A histidine stands out at this site, as befits the target, a bacterial Hpt domain protein from a family that relays phosphoryl groups through histidine. Around it lie helices and a short loop. The binder is a nanobody, with binding loops CDR1, CDR2 and CDR3. Every structure and outcome here comes from computer prediction, and none from a laboratory measurement.

Target sequence: MNFNEMAETIGLDEQDFREMAELFVSVGVADLDKLREAYANRNCQGVVMSAHSLKGASANLGFNDIYEIARRVEADARAQKLDGAGEAIGELERKLAGISAALGHH

Starting binder: EVQLQASGGGFVQPGGSLRLSCAASGATFGALIMGWFRQAPGKEREFVSAIFLGFGETHYYADSVKGRFTISRDNSKNTVYLQMNSLRAEDTATYYCAWLVRLSNGGSKKYWGQGTQVTVSS

Residues are numbered sequentially along each chain, not by an antibody scheme. Swaps are always in the binder, and each design is compared with the current lead, initially the starting binder.

## Design 1: CDR2

Leu53 to Tyr and Gly54 to Gln replace residues that only brush the target's Asn60. Is predicted binding tighter, looser or the same?

Much looser, and the model finds no reliable pose. Both swaps add bulk, and losing glycine restricts the backbone, so either may disturb the loop.

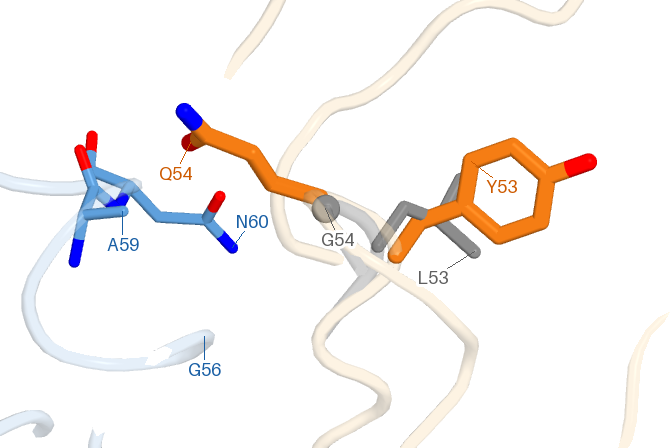
Leu53 to Tyr and Gly54 to Gln, laid onto the earlier pose near target Gly56, Ala59 and Asn60, with old side chains gray, new ones orange and target residues blue. Dashes in these pictures mark polar contacts in a single prediction; a bond that most other predictions lack is treated as absent in the text.

## Design 2: CDR3

Ser108 hydrogen-bonds to the backbone of the target's Ile10, through both its side chain and its own backbone. What does Ser108 to Tyr do to the strength of the complex?

It greatly weakens the modelled complex, leaving the binder's placement uncertain. A large ring probably does not fit where the backbones approach so closely.

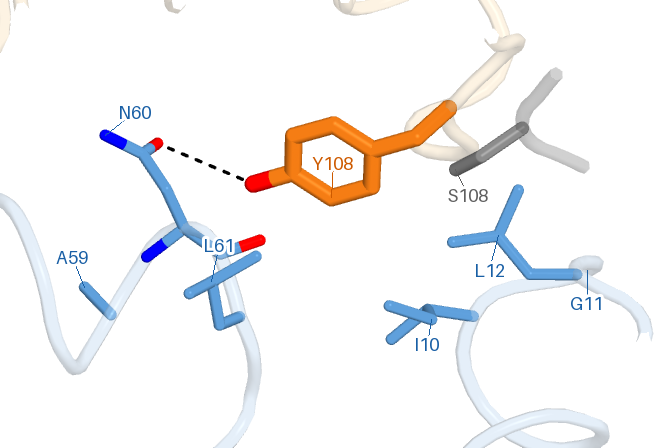
Ser108 to Tyr, with target Ile10, Gly11, Leu12 and Asn60.

## Design 3: CDR3

Arg102 grazes the target's Ile10 and Asn60, and Lys109 grazes its Leu12. What would you expect from Arg102 to Trp with Lys109 to Ser?

Expect far weaker binding, with no dependable pose. Such light contacts explain little, though removing these positive charges may matter beside a target with many acidic residues.

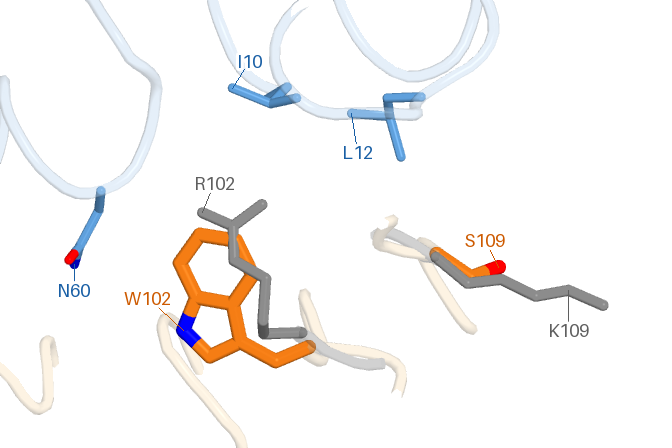
Arg102 to Trp and Lys109 to Ser, laid onto the earlier pose near target Ile10, Leu12 and Asn60.

## Design 4: CDR3

Leu100 rests against the target's Leu12 and Met20. Lys110 also meets Met20 and forms salt bridges with the target's Asp16 and Glu19. With Leu100 to Gln and Lys110 to Pro, does the binder hold on more tightly?

Seemingly not: its predicted grip loosens sharply, and no clear pose emerges. Glutamine brings a polar group to a greasy patch, while proline removes the charge and constrains the backbone. Either could be responsible.

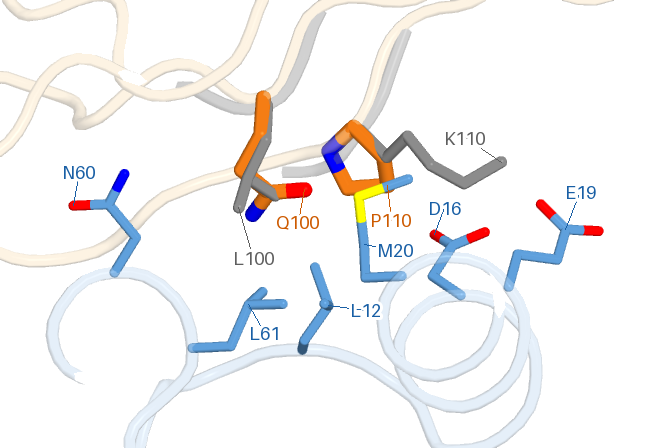
Leu100 to Gln and Lys110 to Pro, laid onto the earlier pose near target Leu12, Asp16, Glu19 and Met20.

## Design 5: CDR2

Phe55 lies across the target's His52, Lys55, Gly56, Ala59 and Tyr67, and its backbone hydrogen-bonds to that histidine. Would Phe55 to Leu compromise the hold?

Yes, the predicted hold weakens and the pose becomes uncertain. Leucine is still hydrophobic, but probably cannot cover this surface as a flat ring does.

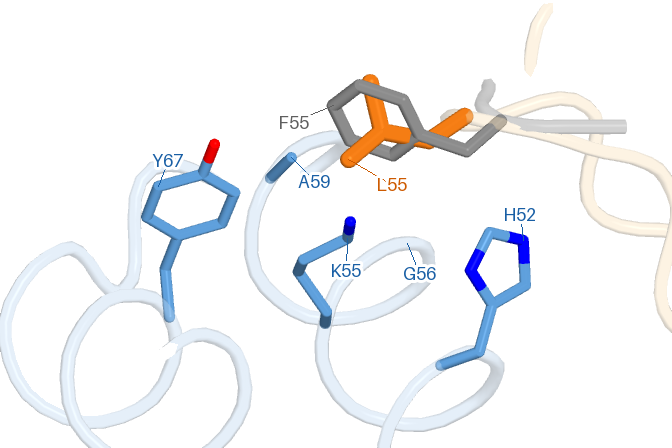
Phe55 to Leu, laid onto the earlier pose near target His52, Lys55, Gly56, Ala59 and Tyr67.

## Design 6: CDR2 and CDR3

Thr58 just reaches the target's Ser53, while Lys110 pairs with the target's Asp16 and Glu19 and leans on Met20. Do Thr58 to His and Lys110 to Leu make the binder stickier?

Yes, it is predicted to be much stickier, and this becomes the current lead. His58 sits against the target's Ser53 and hydrogen-bonds to it. Leu110 keeps contact with Asp16 and Met20, and the binder's framework Arg45 now forms a salt bridge with Glu19. Leucine plausibly suits the greasy methionine while arginine takes over the charge pairing, but the swaps' shares cannot be separated.

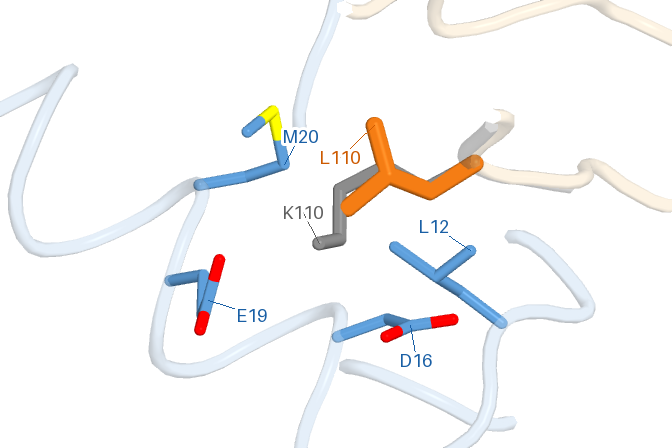
Lys110 to Leu, with target Leu12, Asp16, Glu19 and Met20.

## Design 7: CDR3

The new Leu110 touches the target's Asp16 and Met20. What is your verdict on Leu110 to Ile: tighter, looser or the same?

Far looser in the prediction, with no trustworthy pose. These side chains are isomers, so shape is the likely issue: isoleucine branches right beside the backbone.

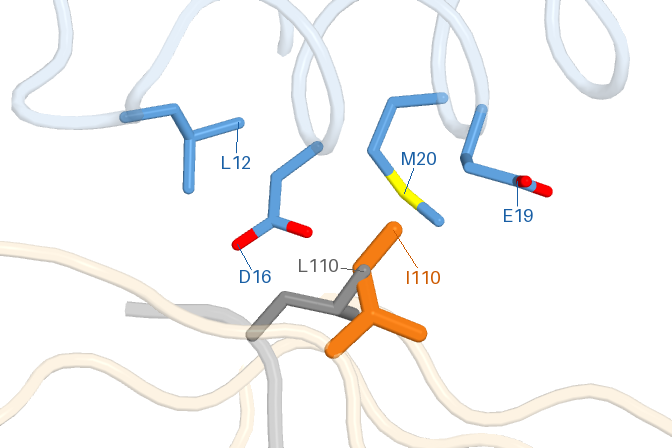
Leu110 to Ile, with target Leu12, Asp16, Glu19 and Met20.

## Design 8: CDR2

Phe52 nestles against the target's Leu23, Val27 and Ala57. What does Phe52 to Val do to the strength of the complex?

Nothing notable is predicted, and the current lead keeps Phe52. Valine retains only Ala57, and the binder's Phe55 loses the target's Ala59. The binder's Ile33 now reaches Leu23, however, which may compensate for the missing ring.

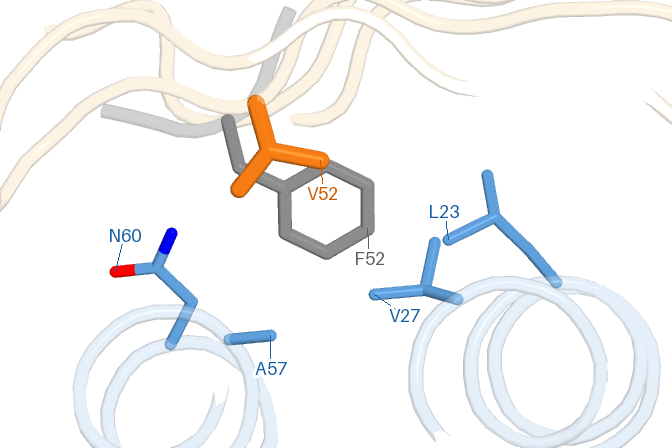
Phe52 to Val, with target Leu23, Val27, Ala57 and Asn60.

## Design 9: CDR3

In the current lead, Leu100 contacts the target's Leu12, and Arg102 skims its Ile10 and Asn60. What would you expect from Leu100 to Met with Arg102 to Pro?

Expect much weaker binding, without a settled pose. Methionine preserves the greasy character, so proline bending the loop or removing its charge is a reasonable suspect, though neither swap is tried alone.

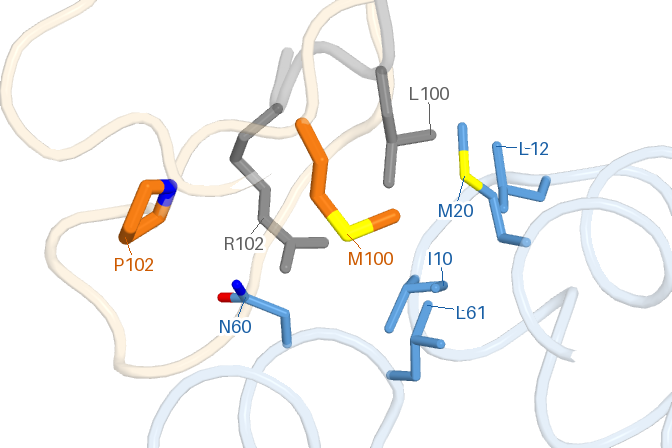
Leu100 to Met and Arg102 to Pro, with target Ile10, Leu12, Met20 and Asn60.

## Design 10: CDR2

Phe52 covers the target's Leu23, Val27 and Ala57, and His58 hydrogen-bonds to its Ser53. Does the variant with Phe52 to Leu and His58 to Gln hold on more tightly?

No, its modelled grip loosens greatly. Leu52 keeps only Ala57, Gln58 hardly reaches the serine, and the bridge from binder Arg45 to target Glu19 disappears. Since valine is tolerated at 52, suspicion falls on losing His58, but leucine could fit badly in its own way.

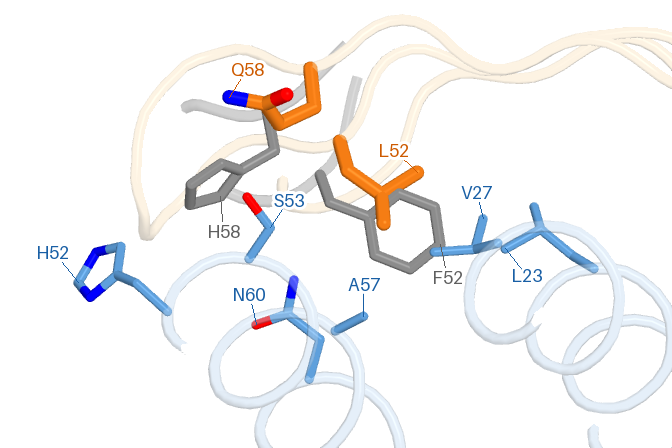
Phe52 to Leu and His58 to Gln, with target Leu23, Val27, His52, Ser53 and Ala57.

## Design 11: CDR1

Gly30 has no lasting contact with the target. Would Gly30 to Ile compromise the hold?

Unlikely: the predicted hold tightens, and Ile30 joins the current lead. It makes no lasting contact either, and the binder's Phe55 loses the target's Gly56 and Ala59, so contacts do not explain the gain. Replacing glycine may steady CDR1.

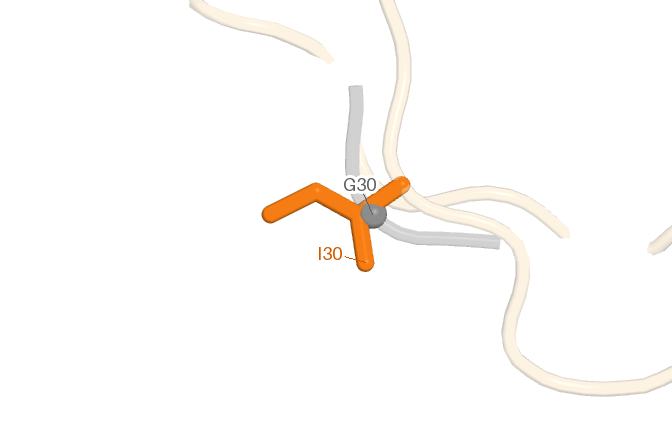
Gly30 to Ile, with no target residue close enough to be drawn.

## Design 12: CDR3

Lys109 only brushes the target's Leu12. Does Lys109 to Trp make the binder stickier?

No, it is computed to be far less sticky. Tryptophan also just brushes Leu12, while the binder's Phe47, Phe55 and Leu110 gain contact with the target's Ser26, Gly56 and Glu19, respectively. These contacts do not account for the loss. Lysine's charge may matter, which would also fit design 3.

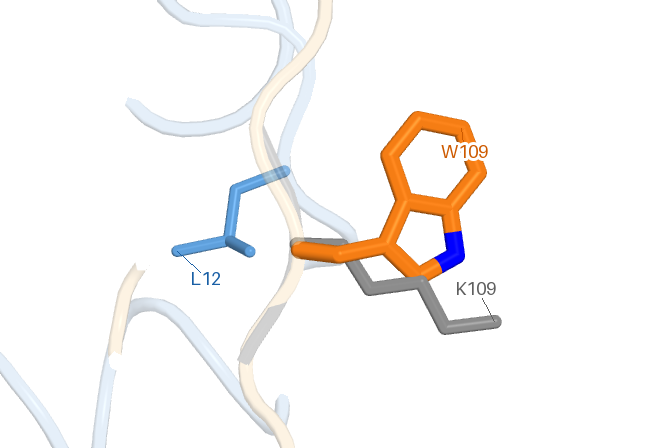
Lys109 to Trp, with target Leu12.

## Design 13: CDR1

Ile33 presses against the target's Leu61. Is predicted binding with Ile33 to Ala tighter, looser or the same?

Much looser, and the model cannot place the binder reliably. Alanine's lone methyl group probably leaves a gap in the hydrophobic interface.

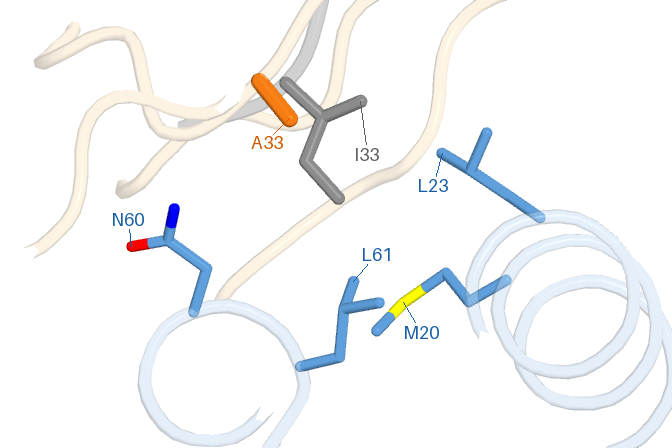
Ile33 to Ala, with target Met20, Leu23, Asn60 and Leu61.

## Design 14: CDR1

The backbone of Leu32 hydrogen-bonds to the target's Asn60. What does Leu32 to Asp do to the strength of the complex?

It weakens the modelled complex severely. Asp32 touches Asn60 without that bond, and the binder's Ser108 loses a backbone bond to the target's Gly11, although Phe55 regains the target's Ala59. Leucine's greasy side chain may help position the loops, so even a backbone contact could depend on it.

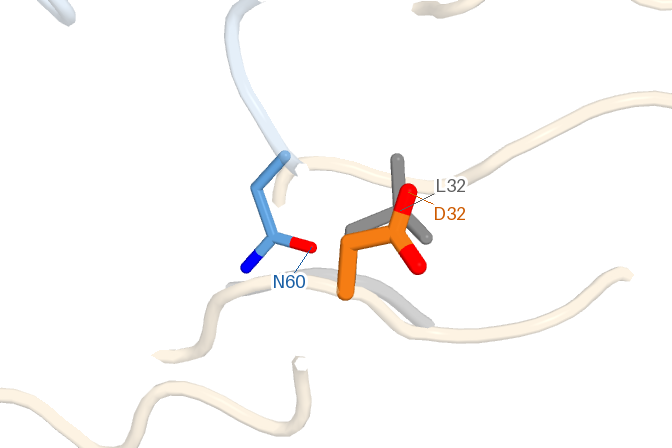
Leu32 to Asp, with target Asn60.

## Design 15: CDR3

Gly107 grazes the target's Ile10 and Gly11. Ser108 hydrogen-bonds to the backbones of both and touches the target's Leu12. What would you expect from Gly107 to Arg with Ser108 to Ala?

Expect stronger binding, and both swaps enter the current lead. Arg107 forms a salt bridge with the target's Glu8 and lies against Gly11, bonding to its backbone. Ala108 gives up the bonds to Ile10 but keeps Gly11 and Leu12. Elsewhere, the binder's Tyr60 gains a hydrogen bond to the backbone of target Ser53. A long positive side chain beside a small one seems to suit this acidic edge, though neither is tested separately.

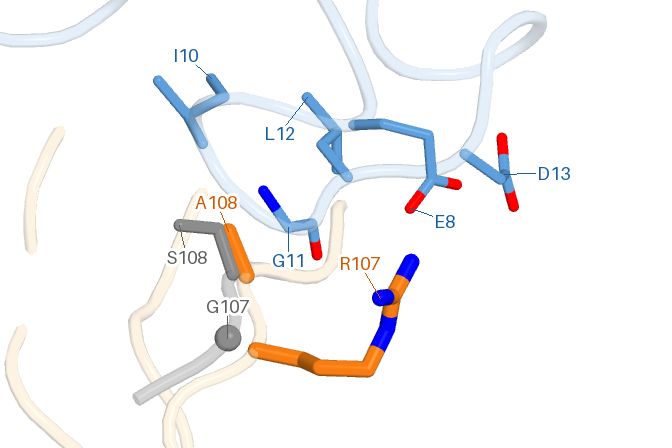
Gly107 to Arg and Ser108 to Ala, with target Glu8, Ile10, Gly11 and Leu12.

## Design 16: CDR1 and CDR3

Ile33 meets the target's Leu61. Leu110 lies along the target's Asp16, Glu19 and Met20, with a backbone bond to Asp16. With Ile33 to Phe and Leu110 to His, does the binder hold on more tightly?

Seemingly not, as its predicted grip slackens drastically. Phe33 meets the target's Met20 and Leu23 instead of Leu61. His110 hydrogen-bonds to Glu19, but the backbone bond goes, as do the binder's Arg45 bridge to Glu19 and Ala50 contact with Leu23. Either ring may be crowding out its neighbours.

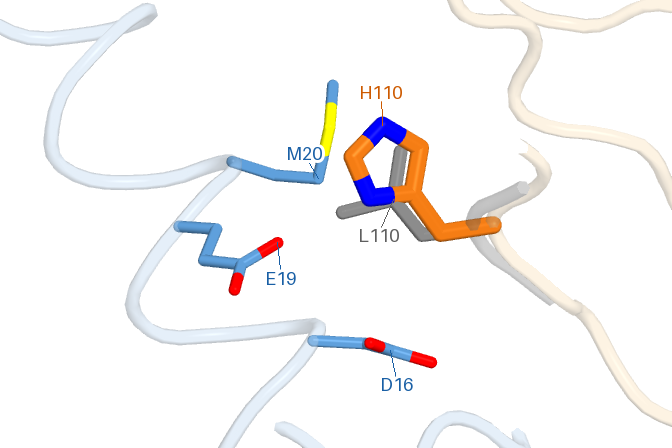
Leu110 to His, with target Asp16, Glu19 and Met20.

## Design 17: CDR2 and CDR3

Phe52 contacts the target's Leu23, Val27 and Ala57, while Arg107 engages its Glu8 and Gly11. Would Phe52 to Leu with Arg107 to Asn compromise the hold?

Yes, badly, according to the model. Asn107 still touches Gly11 but loses the salt bridge and hydrogen bond. Leu52 no longer reaches Leu23, the binder's Ile33 shifts from target Leu61 to Leu23, and its Leu53 loses a backbone bond to target Asn60. The lost charge is a plausible cause, but Leu52 also appears in design 10 and may share the blame.

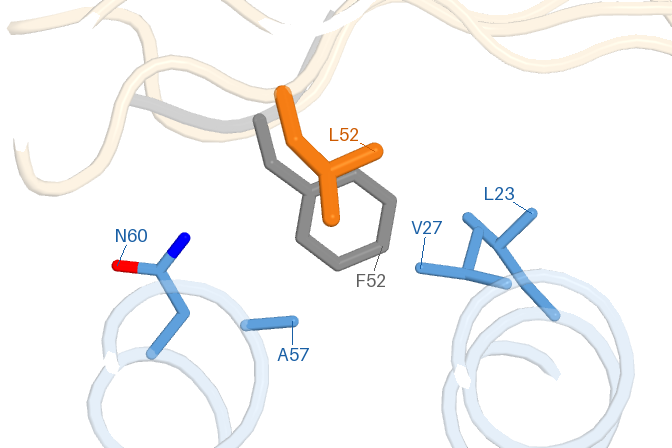
Phe52 to Leu, with target Leu23, Val27, Ala57 and Asn60.

## Design 18: CDR2 and CDR3

Leu53 makes a backbone bond to the target's Asn60. Ala108 makes one to the target's Gly11 and touches Leu12. Do Leu53 to Pro and Ala108 to Glu make the binder stickier?

No, it is predicted to be much less sticky. Pro53 has no lasting target contact, and Glu108 shifts to the target's Ile10. The binder's Tyr60 also loses its bond to target Ser53. Proline lacks a backbone hydrogen to donate, and glutamate adds bulk and negative charge near an acidic stretch, so either could do harm.

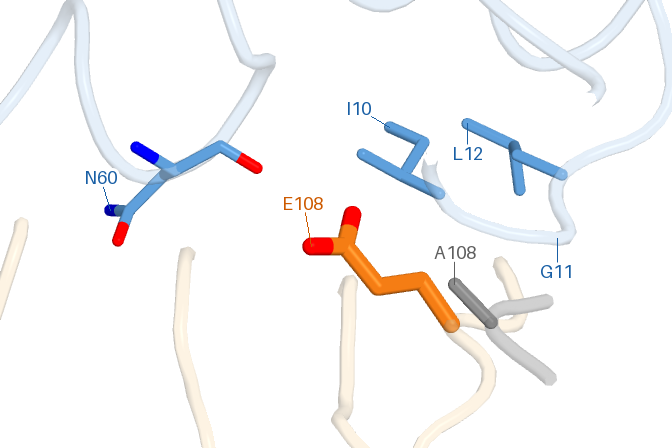
Ala108 to Glu, with target Ile10, Gly11, Leu12 and Asn60.

## What the target wants

The best overall is design 15, which carries Gly30 to Ile, Thr58 to His, Gly107 to Arg, Ser108 to Ala and Lys110 to Leu. It is predicted to bind far better than the starting binder, with a confidently modelled interface.

Final binder: EVQLQASGGGFVQPGGSLRLSCAASGATFIALIMGWFRQAPGKEREFVSAIFLGFGEHHYYADSVKGRFTISRDNSKNTVYLQMNSLRAEDTATYYCAWLVRLSNGRAKLYWGQGTQVTVSS

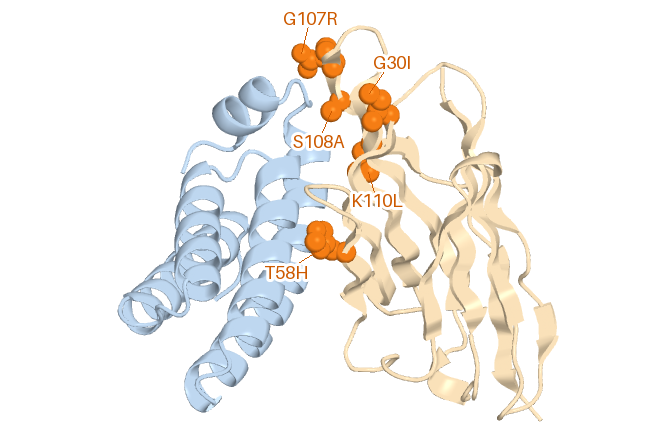
The whole final complex, with the target pale blue, the binder pale orange and side chains that differ from the start as orange spheres.

The predictions favor hydrophobic side chains of the proper shape at the centre: binder Ile33 against target Leu61, Leu100 against target Leu12 and Met20, and Leu110 against Met20. The binder's Phe37, Phe47, Ala50 and Phe52 gather around target Leu23, with position 52 also accepting valine. An aromatic ring is preferred at binder position 55, over the target's Lys55, Ala59 and Tyr67.

Around this centre, the favored design pairs binder Arg45 with target Glu19, Arg107 with target Glu8, His58 with target Ser53, and Tyr60 with target Asp31. A small residue at 108 seems to let CDR3 bond to the target's backbone, while the backbones of binder Leu32 and Leu53 bond to target Asn60. Ile30 and Lys109 are favored despite little or no contact.

The predictions argue against shrinking Ile33, putting aspartate at 32, trading Phe55 for leucine or Leu110 for isoleucine, and placing large rings at 108 or 109. Prolines in CDR2 or CDR3 and the loss of Arg102, Arg107 or His58 also look unfavorable, though that evidence comes only from paired swaps.